Scientist: The target is the phage PhiH1 repressor protein from Halobacteria, or possibly one domain of it. Where does our antibody Fv sit?

Colleague: On a mostly helical surface that mixes arginines, acidic residues and aromatic rings. The structures and binding effects here are all computed predictions, not measurements.

Scientist: The target sequence is: MSKVDDTLLEWLDDHDIAATPKVICVNLETAVSYSQVNRRLWRLEENDMVFRDPDRNDYYAITDLGRRYLHDSDASAADFPDKANEQQ

The starting Fv is: VH: QVQLQESGAEVMKPGASVKISCKATGYDLSQYRLEWMKQRPGGGLEYIGEIGIGMGFTYYNEKFKGKATFTADTSSNTAYMQLSSLTSEDSAVYYCARSKSGLAYWGQGTTLTVSS VL: DIELTQSPATLSVTPGDSVSLSCRASQSVIFFLHWYQQKSHEPPRLLIKYVSIRASGIPSRFSGSGSGTDFTLSINSVETEDFGMYFCGQDFDDPYTFGGGTKLEIK

A model of the two together, with the target as the first chain:
């Protein structure tokens, strides 16, 4: 998780909405390329920290796990349920 | 069953370029990030970078910018890494691996020998 | 770059011994730390993901613990098939990095 990842999650948490990578990229306070925003969102989705809107695959929203990562110093790998284990 | 099959061993002269392939079977290459690693004899693993075909990105470790270039051919479900301006420092085994919750699926490795 | 320092460099043990391998990160990787085994002339094999979760097909004698910067791979009752190299790797921050490895060898 980079400083960019924290900024992405904080933005999504603060606004409590689903947003496209482009909307997120233009509103970030940190200078990052659109390509890197896409890369970081893919990584965050793999780790269940964001999810894509089932009706609009291009829209990302923060998960409860993403909020716990931001706000709970006790978060652990055990808090990462089905997706971390199901594909093995 | 997921498999990654790399191209065969290469012997190259300094200054040349080489293209290593990584063919995926058992899944659609565009659905996962693909990582590339280098391992010199007796050395640890070095991360070269990754390609995310489905979202159109590449990332290169600064050590390998200008050295490595990633491409892919989705019709053949095959990724490629080109190494340019080869030197003896590029002699190593190169791996591709599928990224999801660690690196569970690896290619068999491509041995590159660069000698004069 | 996040440096991963593994110790010891070599462990010489008899089958049946229990061992612990250390991996220390130069800055916190939280729990984005994975363990790999590599035998001669083979690609690495994922053993433990996210510090403590065994990958599919990995025997229960392998376990992982730690958090933040200090991580341990434990092997209870080493078997002859366990000899080889062990690497930790982090995918917390760019660039992803690996430790230098610990060689587990027969005494």
């Amino acid at each position: 998780m980079s400083k960019v990842d924290d900024t992405l999650l904080e933005w999504l948490d603060d606004h409590d909405i689903a947003a496209t990578p482009k909307v997120i990229c233009v509103n970030l306070e940190t200078a990052v390329s659109y390509s890197q925003v896409n890369r970081r969102l893919w990584r965050l989705e793999e780790n269940d920290m964001v999810f894509r809107d089932p009706d609009r695959n291009d829209y990302y929203a923060i998960t409860d796990l993403g909020r716990r990562y931001l706000h709970d110093s006790d978060a652990s790998a055990a808090d990462f349920p089905d997706k971390a284990n199901e594909q093995q | 069953q997921v498999q990654l099959q790399e191209s065969g061993a290469e012997v190259m002269k300094p200054g040349a370029s080489v293209k290593i392939s990584c063919k995926a079977t058992g899944y659609d290459l565009s659905q996962y990030r693909l990582e590339w690693m280098k391992q010199r004899p007796g050395g640890g693993l070095e991360y070269i970078g990754e390609i995310g075909i489905g979202m159109g990105f590449t990332y290169y470790n600064e050590k390998f910018k200008g050295k490595a270039t990633f491409t892919a051919d989705t019709s053949s479900n095959t990724a490629y890494m080109q190494l340019s301006s080869l030197t003896s420092e590029d002699s190593a085994v190169y791996y591709c691996a599928r990224s999801k919750s660690g690196l569970a699926y690896w290619g068999q490795g491509t041995t590159l020998t660069v000698s004069s | 770059d996040i440096e991963l320092t593994q110790s010891p460099a070599t462990l010489s043990v008899t089958p049946g011994d229990s061992v612990s391998l250390s991996c220390r990160a130069s800055q916190s990787v939280i729990f984005f730390l994975h363990w790999y085994q590599q035998k001669s002339h083979e690609p690495p094999r994922l053993l433990i993901k996210y510090v403590s979760i065994r990958a599919s097909g990995i025997p229960s004698r392998f376990s992982g613990s730690g958090s933040g910067t200090d991580f341990t791979l434990s092997i209870n009752s080493v078997e002859t098939e366990d000899f080889g190299m062990y690497f930790c790797g982090q995918d917390f921050d760019d660039p992803y990095t690996f430790g230098g490895g610990t060689k587990l060898e027969i005494k």

Numbering runs sequentially along each chain. Binder residues carry HC or LC, for heavy or light chain, and unlabelled residues are the target's.

Take HC K100F first. The lysine rests against Gln87. Would this likely compromise the binder's hold?

Colleague: Unlikely; the predicted hold stays about the same, so the starting design remains the current lead. The phenylalanine lies against Ala84 instead, and LC Asp91 loses a backbone hydrogen bond to Arg43.

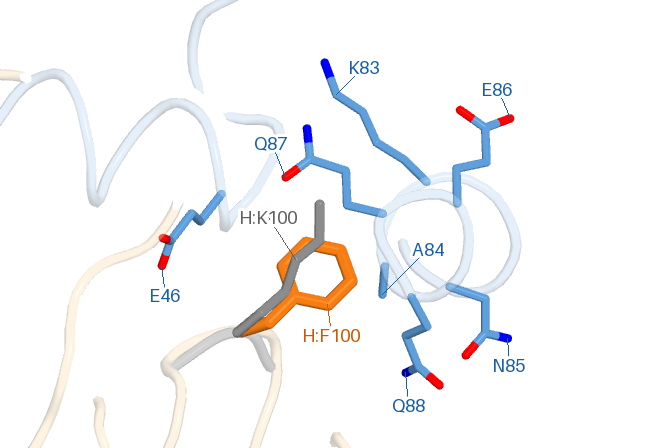
HC K100F near Ala84 and Gln87, with the old side chain gray, the new one orange and target residues blue. Throughout, dashed lines are the polar contacts of just the one model drawn; the text goes by what most predictions agree on, which may be fewer bonds.

Scientist: HC Tyr105 only grazes Gln87. Does HC Y105F give the target a stronger partner?

Colleague: No, a roughly equivalent one in the model, so the lead stays. The phenylalanine makes no lasting contact, and the hydroxyl seems dispensable.

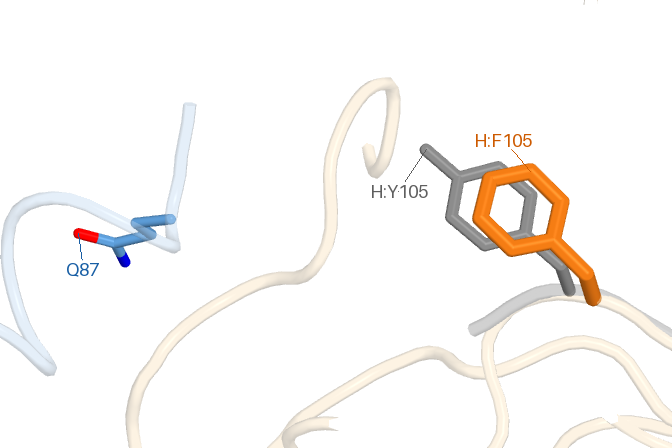
HC Y105F beside Gln87.

Scientist: Next is HC K100D with LC I30T/D91T. The old residues meet Gln87, Tyr69 and Arg43, respectively. Keep or drop?

Colleague: Drop it; predicted binding suffers. The model cannot place this candidate reliably, so there are no contacts to explain the loss.

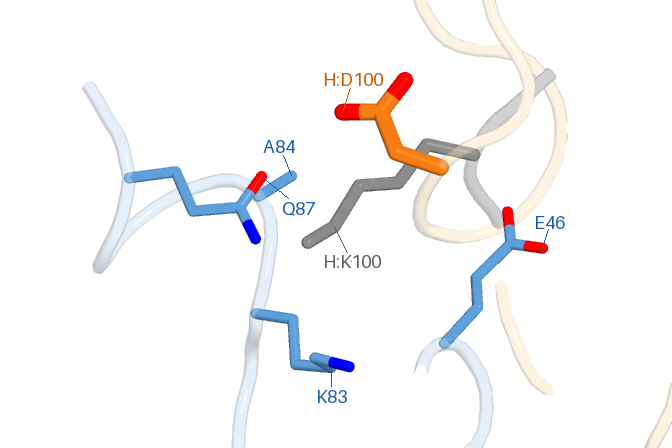
HC K100D near Glu46, Lys83, Ala84 and Gln87.

Scientist: HC Ser99 just brushes Glu46. How does HC S99A affect recognition?

Colleague: Predicted recognition improves, and this becomes the current lead. The alanine still hardly reaches Glu46, but HC Phe57 gains contact with Ser35, the HC Thr58 backbone hydrogen-bonds to Gln36, and LC Tyr96 to Arg39. Any benefit looks indirect.

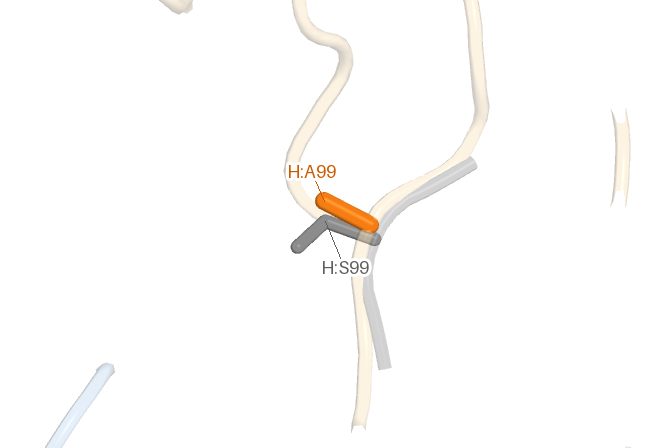
HC S99A, with no target residue close enough to draw.

Scientist: Now HC R33I/M55L/S101G. HC Arg33 lies on Trp42 and pairs with Glu46, close to Arg43. HC Met55 touches Asn38, Trp42 and Tyr60, and HC Ser101 hydrogen-bonds to Glu86. Would the hold weaken?

Colleague: Unlikely; it is expected to tighten, and all three changes carry forward. The binder shifts. HC Ile33 packs against Trp42, Arg43 and Glu46, HC Leu55 covers Asn38 and Trp42, and HC Gly101 bonds to Glu46, backbone to backbone. HC Glu50 gains a salt bridge to Arg43. Removing a positive charge beside Arg43 may outweigh the lost pairing with Glu46, though no change is isolated.

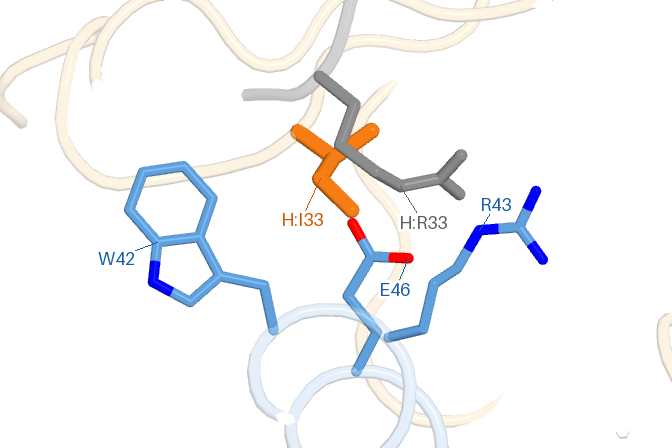
HC R33I against Trp42, Arg43 and Glu46.

Scientist: Consider HC Y32W/G101A with LC Y50H. HC Tyr32 skims Trp42, HC Gly101 bonds to Glu46, and LC Tyr50 hydrogen-bonds to Asn47 and Asp48 while touching Leu65. A stronger partner?

Colleague: No, a far weaker one by prediction, so we discard it. The tryptophan reaches Glu45 and the alanine retains the backbone bond, but the histidine keeps only Leu65. Plausibly it is too short to replace the tyrosine's hydrogen bonds. HC Lys100 also loses its bond to the Glu45 backbone.

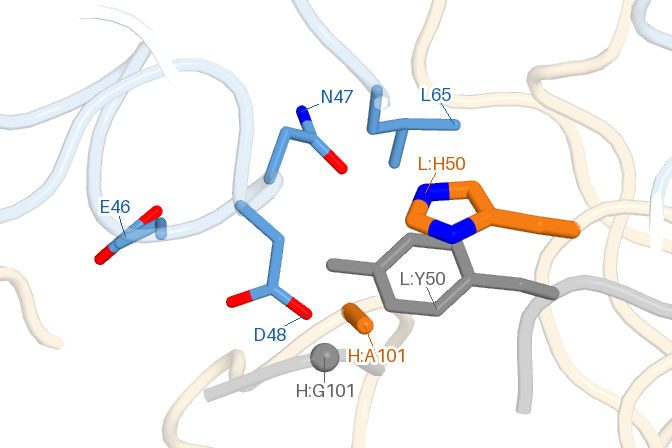
LC Y50H and HC G101A near Glu46, Asn47, Asp48 and Leu65.

Scientist: Then HC L55G with LC I30V/Y96F. HC Leu55 covers Asn38 and Trp42, LC Ile30 touches Tyr69 and Ser73, and LC Tyr96 lies along Arg43 and hydrogen-bonds to it. Would you keep this candidate?

Colleague: No; computed binding suffers. The glycine offers only a backbone bond to Asn38, the valine keeps just Tyr69, and the phenylalanine touches Arg43 without a hydrogen bond. Each change trims a contacting side chain, so the losses may add up.

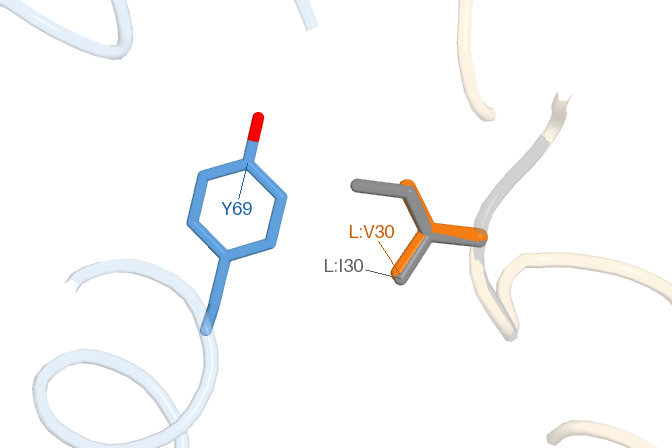
LC I30V beside Tyr69, with the old binder laid onto the new pose.

Scientist: In LC V51I/D91T/P95I, the aspartate sits at the edge of Asn47, and the other two have no stable contact. What happens to recognition?

Colleague: It improves in the model, making this the current lead. LC Thr91 hydrogen-bonds to Asn47 through both backbone and side chain, and LC Asp94 gains a salt bridge to Arg40 and a backbone bond to Arg43. Neither isoleucine engages the target, though replacing proline may let the loop adjust. The threonine looks useful, but it was also in the earlier, weaker candidate with HC K100D, so context may matter.

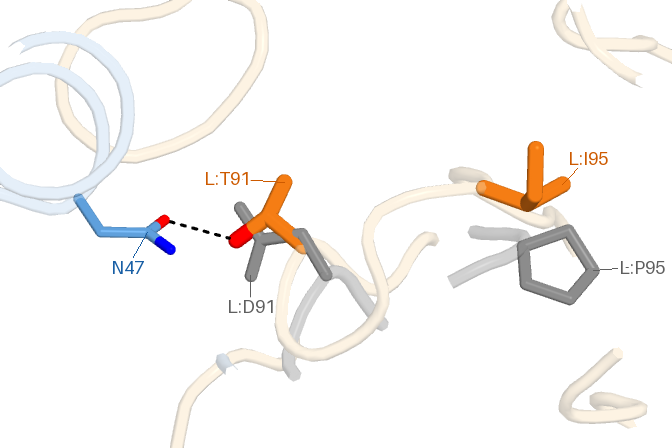
LC D91T and LC P95I near Asn47.

Scientist: HC Tyr32 lightly touches Trp42 and Glu45. Would HC Y32H loosen the hold?

Colleague: Probably not; the predicted hold is similar, and the lead stands. The histidine only skims those two and Arg52, which suggests a peripheral position.

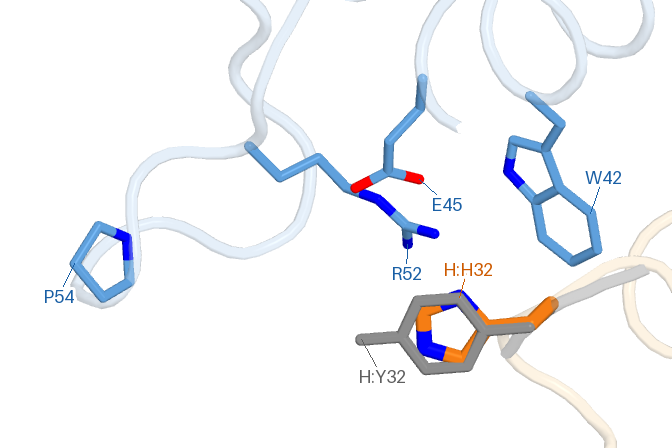
HC Y32H near Trp42, Glu45 and Arg52.

Scientist: Take HC G101E with LC F32S/Y96T. HC Gly101 bonds to Glu46, LC Phe32 nestles among Met1, Asn47, Met49 and Tyr69, and LC Tyr96 touches Arg43 and hydrogen-bonds to Glu46. Is this a stronger partner?

Colleague: No, a much weaker one is predicted, and we leave it. The binder moves, the glutamate finds no lasting contact, the serine only bonds to Asn47, and the threonine scarcely reaches Arg43. Losing two rings probably leaves gaps, and another acid near Glu46 may be repelled.

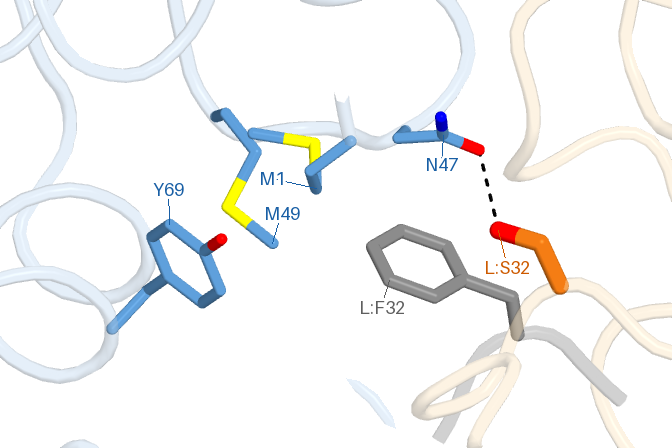
LC F32S among Met1, Asn47, Met49 and Tyr69.

Scientist: HC Ala99 now rests against Glu46. Would you keep or drop the reversal, HC A99S?

Colleague: Either way; predicted binding hardly shifts, so alanine stays. Serine makes the same contact. Alanine's earlier advantage apparently depends on the surrounding residues or the pose.

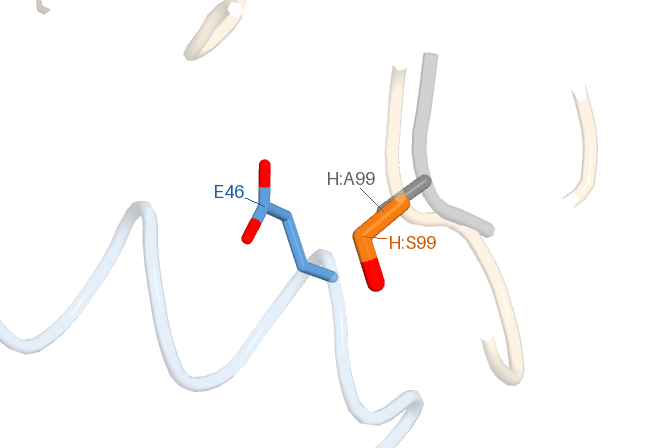
HC A99S beside Glu46.

Scientist: Next, HC G54W/F57Y with LC D94E. HC Gly54 grazes Trp42, HC Phe57 lies on Arg39, and LC Asp94 forms salt bridges with Arg39, Arg40 and Arg43. How does recognition fare?

Colleague: It is predicted to suffer, so none carries forward. The pose shifts, with the tryptophan against Trp42 and the tyrosine still on Arg39. The glutamate keeps a backbone bond to Arg43 but only the Arg40 salt bridge. Its extra length may fit the arginine cluster poorly, or the bulky tryptophan may displace the binder.

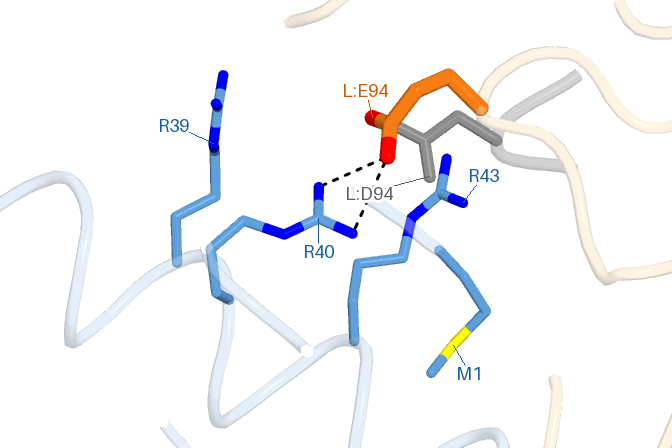
LC D94E near Arg39, Arg40 and Arg43.

Scientist: Now HC Y32F/G52K with LC F31I. Both HC residues brush Trp42, while LC Phe31 packs against Met49, Leu65, Arg68 and Tyr69. Would this compromise the hold?

Colleague: Yes, in the model it does, so the lead is unchanged. HC Phe32 stays peripheral. The lysine meets Arg39 and Trp42 but brings positive charge near Arg43, and the isoleucine reaches only Leu65. Repulsion and lost packing could both contribute.

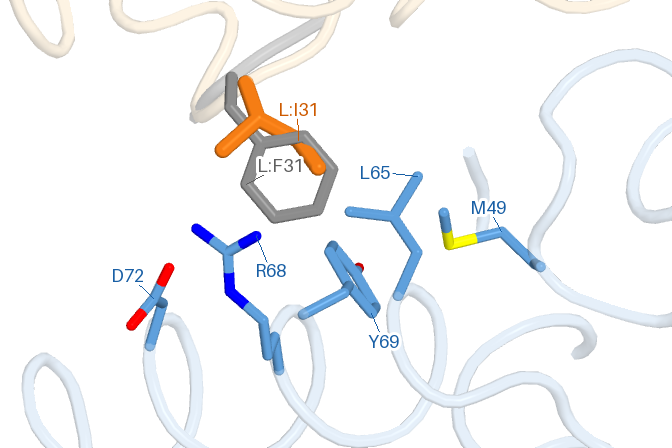
LC F31I near Met49, Leu65, Arg68 and Tyr69.

Scientist: What about HC Y59F with LC F31Q/F92L? HC Tyr59 skims Arg39 and Arg43, LC Phe31 fills the patch around Leu65, and LC Phe92 lies on Met1 with a backbone bond. A stronger partner?

Colleague: No, a far weaker one as computed, so it goes. HC Phe59 grazes Arg43, and the leucine preserves both Met1 contacts, although LC Phe32 loses Met1. The glutamine hydrogen-bonds to Arg68 but gives up Met49, Leu65 and Tyr69. One polar bond probably cannot replace that broad, oily contact.

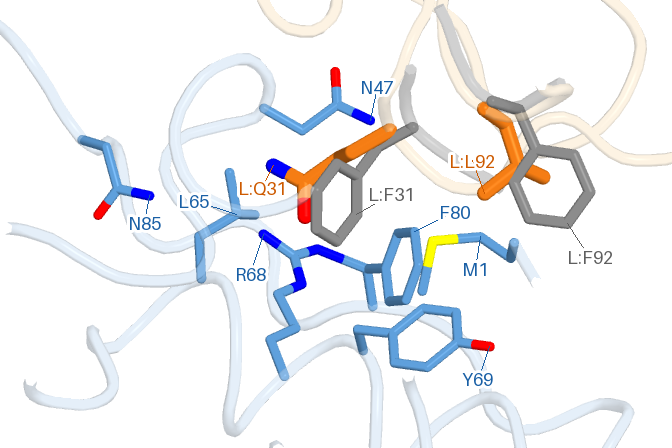
LC F31Q and LC F92L near Met1, Leu65, Arg68 and Tyr69.

Scientist: Then HC A99Y with LC D93F/D94E. HC Ala99 touches Glu46, LC Asp93 brushes Met1 and Arg43, and LC Asp94 pairs with the three arginines. Keep or drop?

Colleague: Drop it; expected binding falls sharply. The tyrosine reaches Glu46 and Asn47, but the binder shifts and LC Thr91 loses its backbone bond to Asn47. The phenylalanine has no stable contact, and the glutamate merely grazes Ser2. Losing all three salt bridges is a likely cost, though crowding by the tyrosine could be what triggers it.

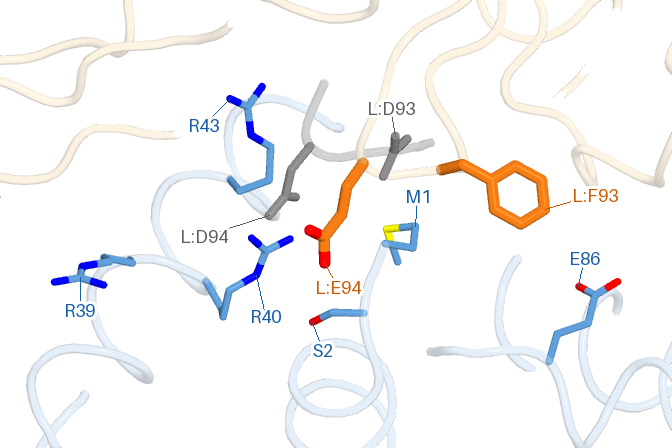
LC D94E and LC D93F near Met1, Ser2, Arg39, Arg40 and Arg43.

Scientist: LC Phe92 sits against Met1 and bonds to its backbone. What does LC F92Y do to recognition?

Colleague: Modelled recognition is essentially the same, so phenylalanine stays. Tyrosine keeps both contacts, and a backbone bond needs no particular side chain.

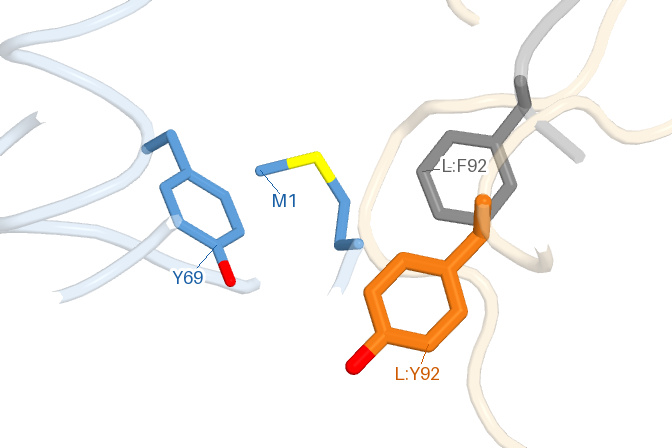
LC F92Y near Met1 and Tyr69.

Scientist: HC Gln31 hydrogen-bonds to Arg52 through its backbone. Would HC Q31K hurt the hold?

Colleague: Unlikely; the predicted hold is comparable, and we retain the lead. The lysine makes the same backbone bond, which probably explains the tolerance.

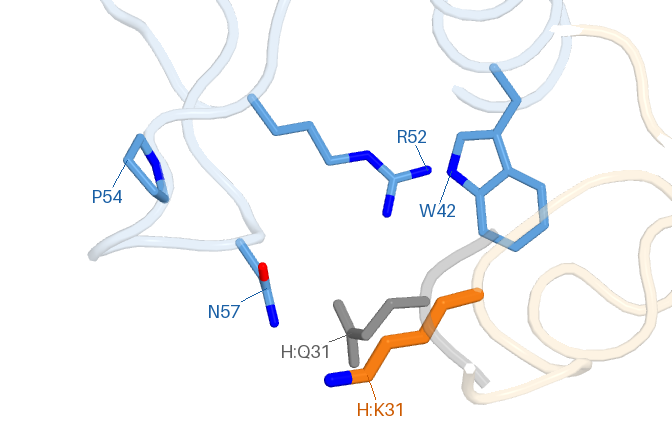
HC Q31K near Trp42 and Arg52.

Scientist: Consider HC S30N/Y32H/F57S. HC Ser30 and HC Tyr32 skim Trp42, and HC Phe57 lies on Arg39. Does the target get a stronger partner?

Colleague: No, an equivalent one by prediction, so the lead stays. The asparagine and histidine remain marginal, and the serine barely reaches Arg39. HC Leu55 picks up contact with that arginine, perhaps compensating for the missing ring.

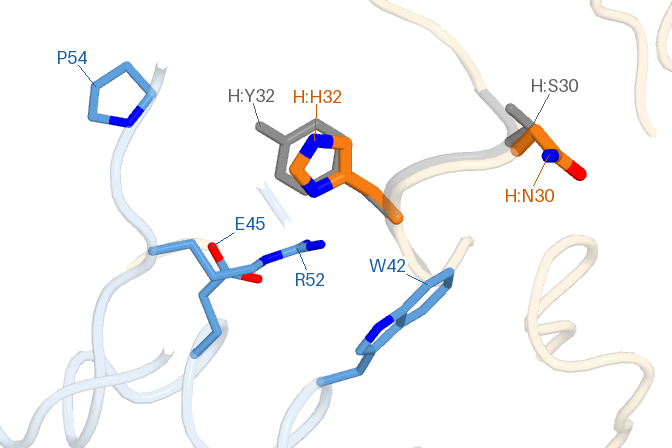
HC Y32H and HC S30N near Trp42, Glu45 and Arg52.

Scientist: Which design comes out best overall?

Colleague: The one with HC R33I/M55L/S99A/S101G and LC V51I/D91T/P95I. It is predicted to bind far better than the start, with a confidently modelled interface. Its sequence is: VH: QVQLQESGAEVMKPGASVKISCKATGYDLSQYILEWMKQRPGGGLEYIGEIGIGLGFTYYNEKFKGKATFTADTSSNTAYMQLSSLTSEDSAVYYCARAKGGLAYWGQGTTLTVSS VL: DIELTQSPATLSVTPGDSVSLSCRASQSVIFFLHWYQQKSHEPPRLLIKYISIRASGIPSRFSGSGSGTDFTLSINSVETEDFGMYFCGQTFDDIYTFGGGTKLEIK

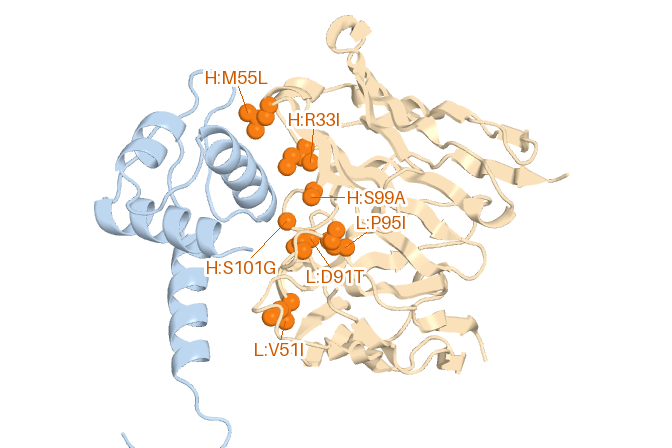
The final complex, with the target pale blue, the binder pale orange and side chains that differ from the start as orange spheres.

Scientist: So what does this target want from a binder?

Colleague: The predictions favor a short acid at LC 94 facing Arg39, Arg40 and Arg43, with HC Glu50 also pairing with Arg43. Beside Trp42, they favor aliphatic side chains at HC 33 and HC 55. Around Glu46 and Asn47, they favor small residues at HC 99 and HC 101, threonine at LC 91, and hydrogen-bonding tyrosines at LC 50 and LC 96. Aromatic rings at LC 31 and LC 32 cover the patch around Met49 and Tyr69. HC 31, HC 32, HC 57 and LC 92 look more forgiving.

The predictions argue against positive charge near Arg43, a longer acid at LC 94, bulk crowding Glu46, and trimming the rings at LC 31, 32, 50 and 96. Most of this comes from grouped changes, so each position's share remains an inference.